# Design review: a minibinder for Flaviflexus UDP-glucose 4-epimerase

The target was UDP-glucose 4-epimerase from Flaviflexus.

Target sequence: MRVGVIGARGFIGTALTAALESAGHEAVPFTQEHPITSPEGRKAANGLDGAVWVASSSTPASVGQHPETADAELDLFRESLAAMADLDIARFILVSSGGTVYGSAPAPSSEEDELAPVNAYGRLKAQMEGIAREQRPDSTILRLSNVYGPGQLAKGGQGVLGHWLDAIINGRRPVIFGDPAVARDYVFVGDCADAIIAALATDRSIGATINIGSGEPTSLCSLLDIVAQVTGRQIDPIIDEGRPFDNSSTWLRIDRARDLLGWRPSTSLVDGVRAMWDWKVGR

Starting binder: GSLKELFNELQEFIFDLLGDSDVTYEIKEHLAVFRDDHSEVGDDEVPSDELYDELIDKLRELFEDNGIDQDILDDVLDFVREFQGR

The two are predicted to dock like this:
């Protein structure tokens, strides 16, 4: 397949590009500097079998500082969908966020649950899903949990694992904010790339919304135990219970990914954290 | 105000300005470390002027390192100075 990667230089885009090429597919990159909406981008997009939106010019940090970037991203998304329609690109995948769009609904979150995002990033992703359903109802929407792995840079939003590993490298104590028993769903970036490729390879994903995650809750204390095991370090965290305080655990139901894609997470959290640690210390 | 009140209100003020973001997380992480490094000051104690000066220096460093707009940094520093005057 020839597959357009919109956001090719980002965290997920880099992993997806490598996975596509390893699977014998051609990855065609699109970036802010070379968007699919440009004359050059439209020319490069000729003959694509599919396109995947992994771009994020808006991050939780950037939306917090510069709210206008969210509107610009939505406008670019609408224009990009129109360009892809003009080019008769048969398959489209939107990468959304299962970590931010579901809100406070009881875990595990199902694709059937109503969206109730509680932050600006989650609202942006929910709006993109709505635009995709209106403009291109055959889109596949993949709602990823908390993605982690090699290539997750601090500026691009590295999450709790990235912050803890940086603290350890710099001789600082990791910090746990809130209740250490609170759990999240962590999915390895390589497994996410595999899920995207699996979605492109089957007609069963057409028009579907699919959670992509580990399907298991991992508490902050259990996650830090894994970090201690991987790094070989004795870790004495700082517990900052402060306020505000979120006591709810969140994780994804992933039965639909198994049923429609034949996909399941294949990377253990120990192996994934090892890969991330090796990448950070080798830099 | 007390040390505990300072850090709780400062973290809330920063969250209101920057939202729920990785940048906010990083700032809160360094503030937790800063507070732990000054653990000789009790939660109910009023911080010394020297601690406030150290905190302000740390905030400048953190905000510059994260590329945060000067206007936002100025608002945070004004908050800290106002709290100091309570």
């Amino acid at each position: 397949m020839r597959v357009g990667v919109i956001g090719a230089r980002g965290f997920i885009g880099t992993a997806l590009t490598a996975a596509l090429e390893s699977a014998g597919h051609e990855a065609v990159p699109f970036t802010q500097e070379h968007p699919i909406t440009s004359p050059e981008g439209r020319k490069a997009a000729n003959g694509l079998d599919g396109a995947v939106w992994v771009a994020s010019s808006s991050t939780p940090a950037s939306v917090g500082q510069h709210p206008e970037t969210a509107d610009a991203e939505l406008d670019l998304f609408r224009e990009s969908l129109a360009a892809m329609a003009d080019l008769d690109i048969a398959r489209f995948i939107l990468v959304s966020s299962g970590g931010t769009v579901y809100g406070s609904a009881p875990a595990p979150s199902s694709e059937e649950d109503e969206l109730a995002p509680v932050n600006a990033y989650g609202r942006l992703k929910a709006q993109m899903e709505g635009i995709a359903r209106e403009q291109r109802p055959d889109s596949t929407i993949l709602r990823l949990s908390n993605v982690y792995g090699p290539g997750q840079l601090a500026k691009g939003g590295q999450g709790v694992l990235g912050h803890w590993l940086d603290a350890i490298i710099n001789g600082r104590r990791p910090v746990i904010f809130g209740d250490p028993a609170v759990a999240r769903d962590y999915v390895f970036v390589g497994d996410c790339a595999d899920a995207i490729i699996a979605a492109l390879a089957t007609d069963r994903s057409i028009g579907a919304t699919i959670n992509i995650g580990s399907g298991e809750p991992t508490s902050l204390c259990s996650l830090l135990d894994i970090v201690a095991q991987v790094t070989g370090r004795q870790i004495d965290p700082i517990i900052d219970e402060g306020r505000p305080f979120d006591n709810s655990s969140t994780w994804l139901r992933i039965d639909r990914a198994r049923d429609l894609l034949g996909w399941r997470p294949s990377t253990s959290l120990v192996d994934g954290v090892r890969a991330m640690w090796d990448w950070k210390v080798g830099r | 105000g007390s040390l505990k009140e300072l850090f709780n209100e400062l973290q809330e003020f920063i969250f209101d300005l920057l939202g729920d973001s990785d940048v906010t997380y990083e700032i809160k992480e360094h503030l937790a470390v800063f507070r732990d490094d000054h653990s000789e000051v009790g939660d109910d104690e009023v911080p010394s002027d020297e601690l406030y000066d150290e905190l302000i220096d740390k905030l400048r460093e953190l905000f510059e390192d994260n590329g945060i707009d000067q206007d936002i940094l100025d608002d945070v520093l004004d908050f800290v100075r106002e709290f100091q005057g309570r």

All structures and outcomes here came from computational predictions of the binding interface, and none was measured.

## 1. S21F

The first swap replaced Ser21, a binder loop residue with no lasting target contact. The mutant's predicted grip was about as tight as before, so the starting design remained the baseline. Phe21 rested against the target's Gly64 and Ala120, but these small residues may have offered the ring too little surface to matter.

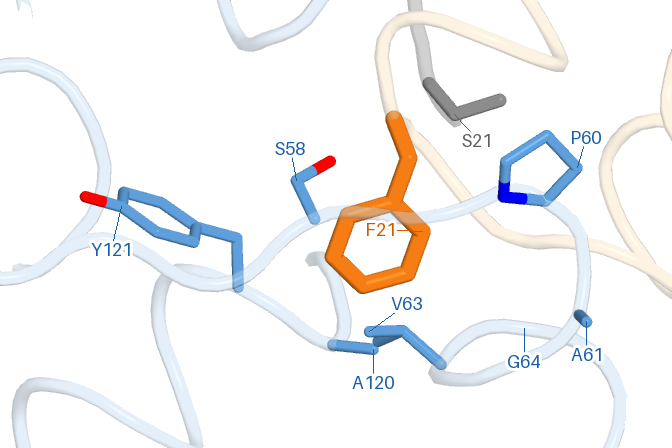
S21F near target Pro60, Gly64 and Ala120, with the old side chain in gray, the new one in orange and target residues in blue. Here and below, any dashes link polar atoms that lie close in one sampled model; the discussion ignores those that don't recur across predictions.

## 2. E29D

Glu29, on the binder's second helix, lay against target His163, Val175 and Phe177. Compared with the baseline, E29D was predicted to bind far worse. The mutant could not be placed reliably on the target. Aspartate probably kept the cost of a charge beside a largely nonpolar patch while offering less hydrocarbon to cover it.

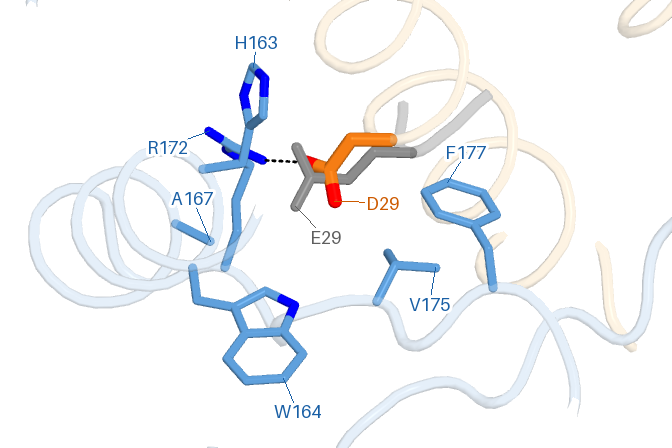
E29D beside target His163, Val175 and Phe177.

## 3. E12T

Glu12, on the binder's first helix, formed a salt bridge with target Arg243. With E12T built in, the binder was modelled as an essentially unchanged partner, and the swap was not kept. Thr12 made no persistent contact, which suggested that the bridge had contributed little, as is common for charge pairs exposed to water.

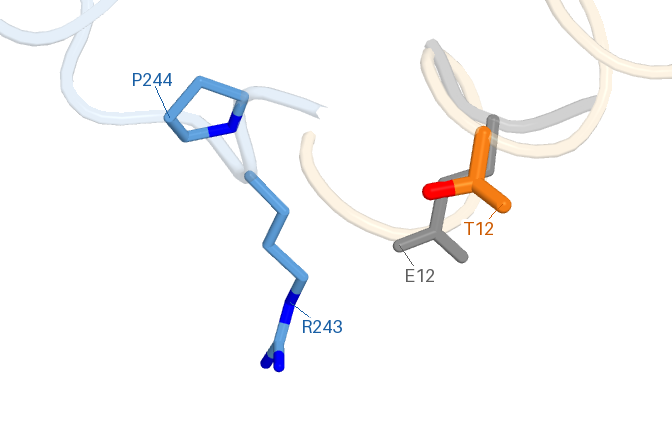
E12T with target Arg243 and Pro244.

## 4. Y25H

Tyr25, on the binder's second helix, leaned on target His163 and Phe177 and hydrogen-bonded to the backbone of target Val175. The Y25H mutant's computed grip was far looser than the baseline's. Its binding arrangement was uncertain. Histidine is aromatic but smaller and more polar, so it probably could not reproduce tyrosine's reach and packing.

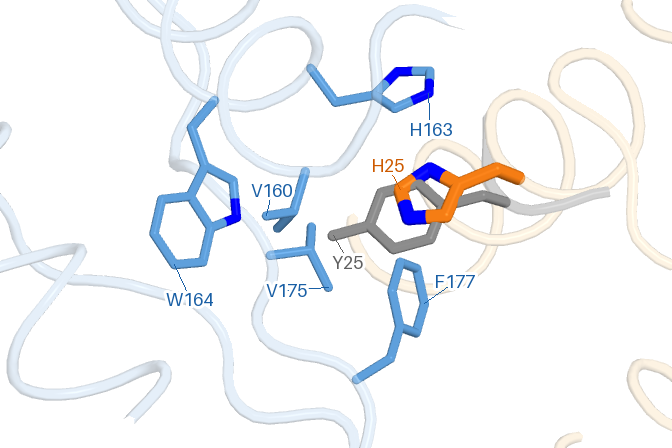
Y25H among target His163, Val175 and Phe177.

## 5. A32I

Ala32, further along the same binder helix, touched target Val175. Against the baseline, predicted binding for A32I was judged much worse. No dependable picture of the complex emerged. One plausible reason was crowding, since a branched isoleucine needs considerably more room than alanine's methyl group.

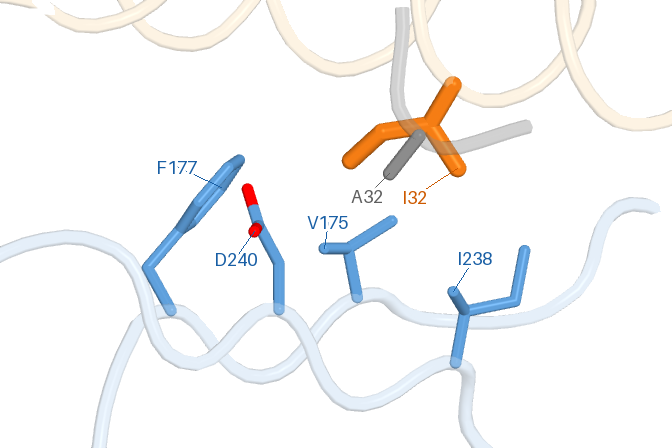
A32I near target Val175, Phe177 and Ile238.

## 6. Y25V

This swap put valine in place of binder Tyr25, whose target partners were His163, Phe177 and the Val175 backbone. The target was predicted to find this mutant a looser partner. Its contacts could not be assigned with confidence. Valine is nonpolar but short and lacks a hydroxyl, so it likely left much of the ring's space empty.

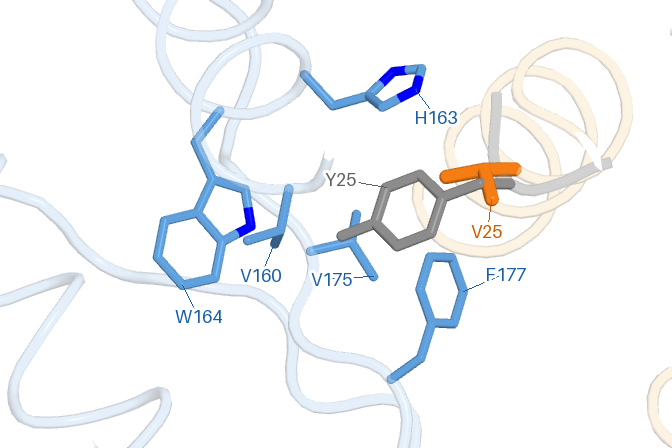
Y25V with target Val160, His163 and Phe177.

## 7. Y25L

Here leucine replaced binder Tyr25, the ring that lay on target His163 and Phe177. The modelled grip was weaker than the baseline's, and tyrosine stayed. The prediction did not settle on a trustworthy placement. Leucine reaches further than valine, but hydrophobic bulk apparently could not stand in for a long, flat aromatic side chain.

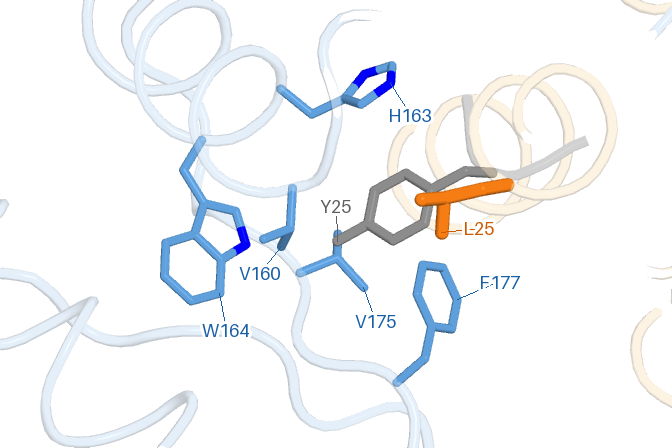
Y25L beside target His163, Trp164 and Phe177.

## 8. K28F

Lys28, on the binder's second helix, rested against target Phe177. Set against the baseline, K28F was predicted to bind better, and it became the new baseline.

Phe28 kept the Phe177 contact and also reached Pro244 and Phe245 in a target loop. Elsewhere, binder Phe15 gained contact with target Pro244. A phenyl ring probably suited this cluster of aromatic and proline rings better than a flexible, charged lysine did.

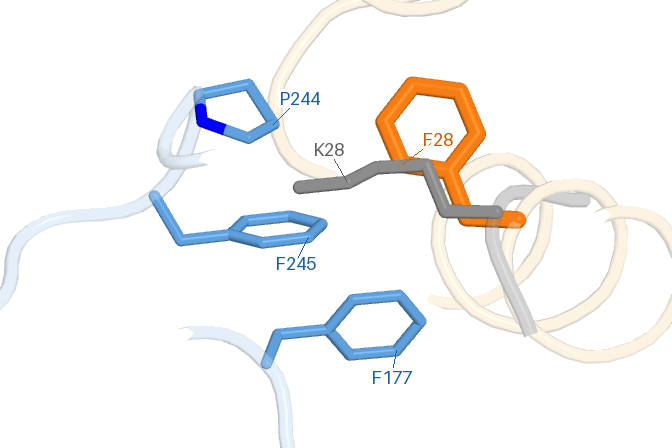
K28F with target Phe177, Pro244 and Phe245.

## 9. Y25N

In the K28F baseline, binder Tyr25 touched target His163, Phe177 and Phe245. Introducing Y25N made the binder a far looser partner in the prediction. How it would sit on the target was unclear. A small polar amide was presumably a poor replacement for a ring surrounded by other rings.

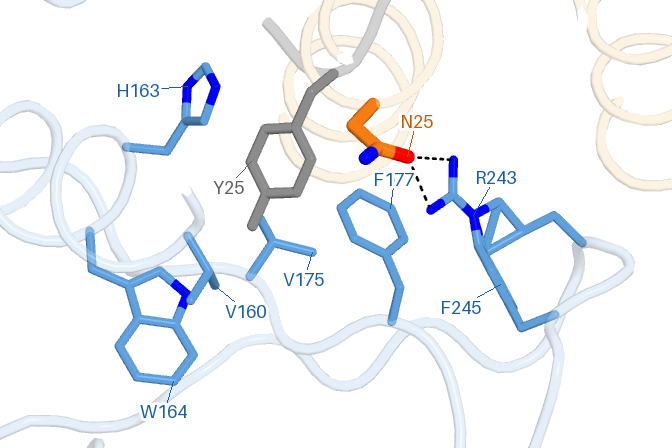
Y25N among target His163, Phe177 and Phe245.

## 10. D36I

Asp36, on the binder's second helix, formed a salt bridge with target Arg173 and touched target Ile238. The D36I mutant's expected hold was far weaker than the baseline's. No reliable bound arrangement was found. Isoleucine cannot pair with arginine, and any nonpolar contact it offered to Ile238 apparently failed to make up the loss.

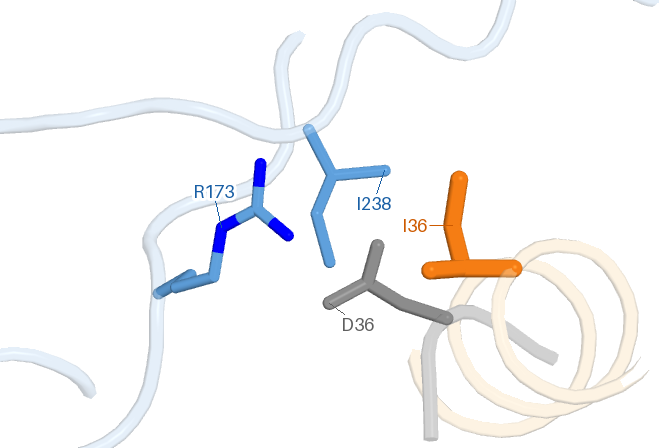
D36I beside target Arg173 and Ile238.

## 11. Y25H

Histidine replaced binder Tyr25 again, now with Phe28 present and the tyrosine touching target His163, Phe177 and Phe245. Computed binding was judged far worse than the baseline's. The mutant's position on the target was again doubtful. The neighbouring Phe28 seemingly did not relieve the need for tyrosine.

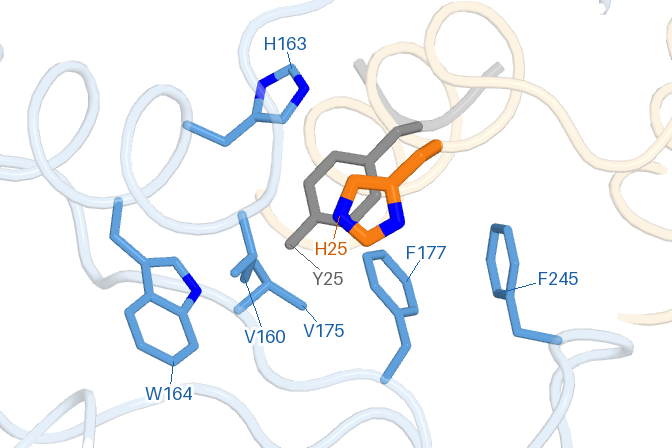
Y25H near target His163, Val175, Phe177 and Phe245.

## 12. D36N

This swap put a neutral amide in place of binder Asp36, which paired with target Arg173 and lay against target Ile238. The target was expected to find the mutant a looser partner, so K28F remained the baseline.

Asn36 still touched Ile238 and now met Arg173 through a hydrogen bond. Binder Asp20 gained a hydrogen bond to target Asn119, while binder Asp22 lost one to target His163. Taken with D36I, this suggested that a polar group preserved part of the interaction, but that the negative charge also mattered.

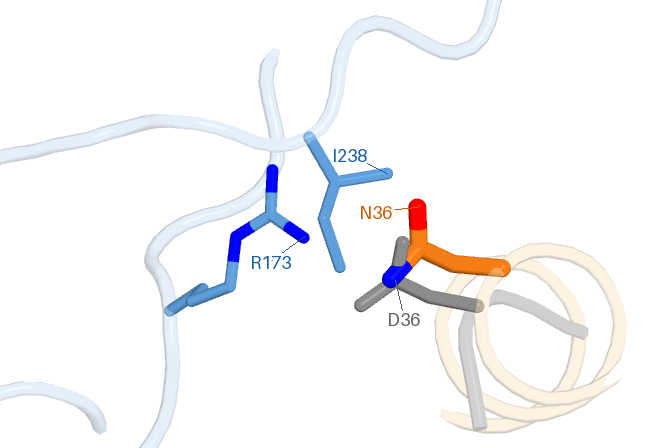
D36N with target Arg173 and Ile238.

## 13. E29V

In the K28F baseline, binder Glu29 formed a salt bridge with target Arg172 and touched target Val175. The E29V mutant's predicted grip was far tighter, and the swap joined K28F in the baseline.

Val29 sat against target Phe177, and binder Asp37 took over the bridge to Arg172. Binder Asp20 also gained a backbone hydrogen bond to target Asn119. Meanwhile, binder Ser21 lost contact with target Pro60, and binder Asp22 lost hydrogen bonds to target His163 and the Gly159 backbone.

Valine and aspartate are both shorter than glutamate, yet they had opposite effects, albeit on different baselines. The likely benefit was therefore nonpolar character beside Phe177, though the rearranged contacts may have contributed.

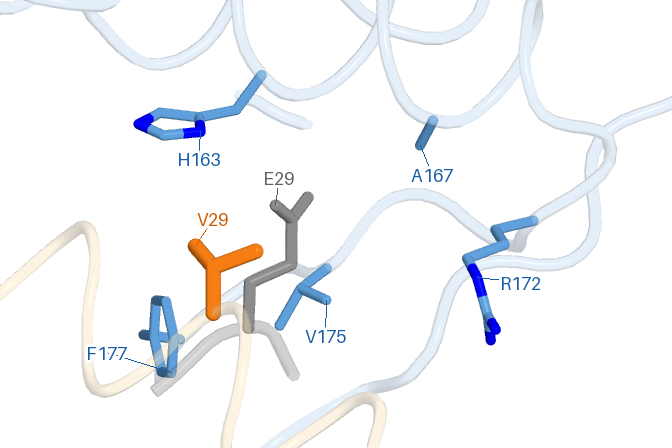
E29V near target Arg172, Val175 and Phe177.

## 14. Y25I

With Phe28 and Val29 in place, binder Tyr25 still met target His163, Phe177 and Phe245. Weighed against this baseline, Y25I was predicted to bind worse and was dropped.

Ile25 retained only the Phe245 contact, and binder Asp69 lost its hydrogen bond to target His66. This supported the inference that an aliphatic side chain could not span the surface covered by tyrosine.

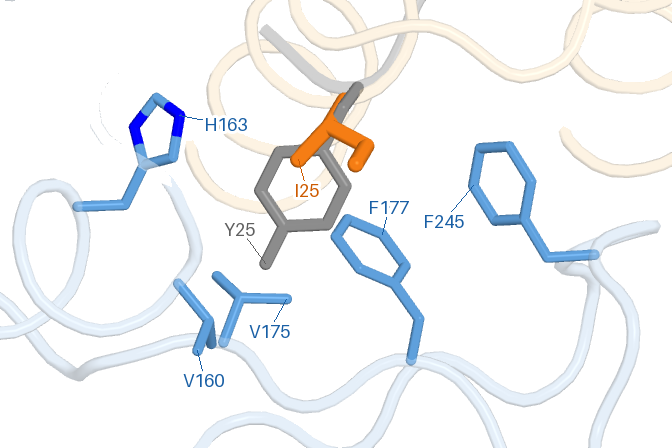
Y25I among target His163, Phe177 and Phe245.

## 15. V33F

Val33, on the binder's second helix, lay against target Arg172. With V33F added, the binder was modelled as a tighter partner, and the swap was kept. Phe33 held on to Arg172 and also reached target Val175. The larger ring probably extended the nonpolar face formed by binder Val29 and Ala32.

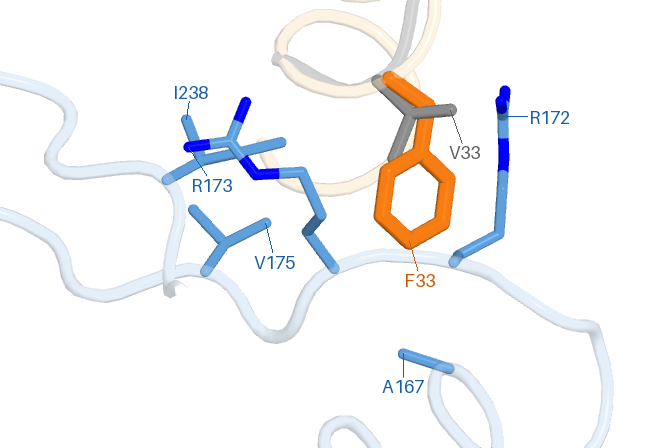
V33F beside target Ala167, Arg172 and Val175.

## The resulting design

The best design overall combined K28F, E29V and V33F. It was predicted to bind far better than the start, and its interface was modelled with confidence.

Final binder: GSLKELFNELQEFIFDLLGDSDVTYEIFVHLAFFRDDHSEVGDDEVPSDELYDELIDKLRELFEDNGIDQDILDDVLDFVREFQGR

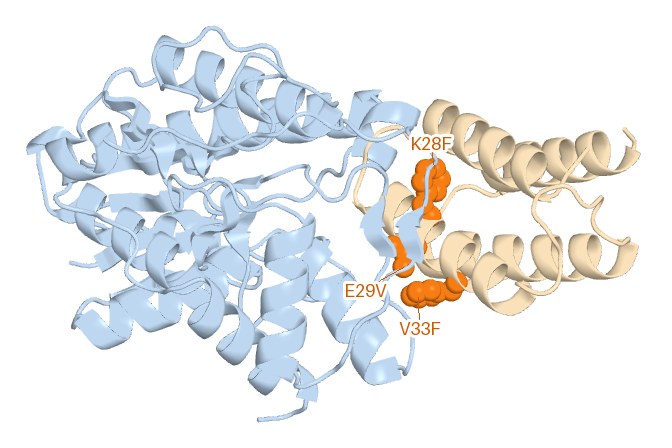
The whole final complex, with the target in pale blue, the binder in pale orange and the side chains changed by K28F, E29V and V33F as orange spheres.

## What this target wants from a binder

The predictions favored a largely nonpolar face on the binder's second helix, laid across target Val175 and Phe177. That face worked best with tyrosine at 25 among the target's rings, phenylalanine at 28 toward target Pro244 and Phe245, a compact valine at 29, and phenylalanine at 33 against target Arg172 and Val175. They also favored keeping a small alanine at 32 and a charged aspartate at 36, paired with target Arg173.

The predictions argued against an acid at binder position 29, branched bulk at 32 and loss of charge at 36. Every replacement tried for binder Tyr25 weakened predicted binding, histidine and asparagine most of all. Adding a ring at binder position 21 or removing the salt bridge at 12 made little difference, so gaining or losing a contact was not by itself a guide to the outcome.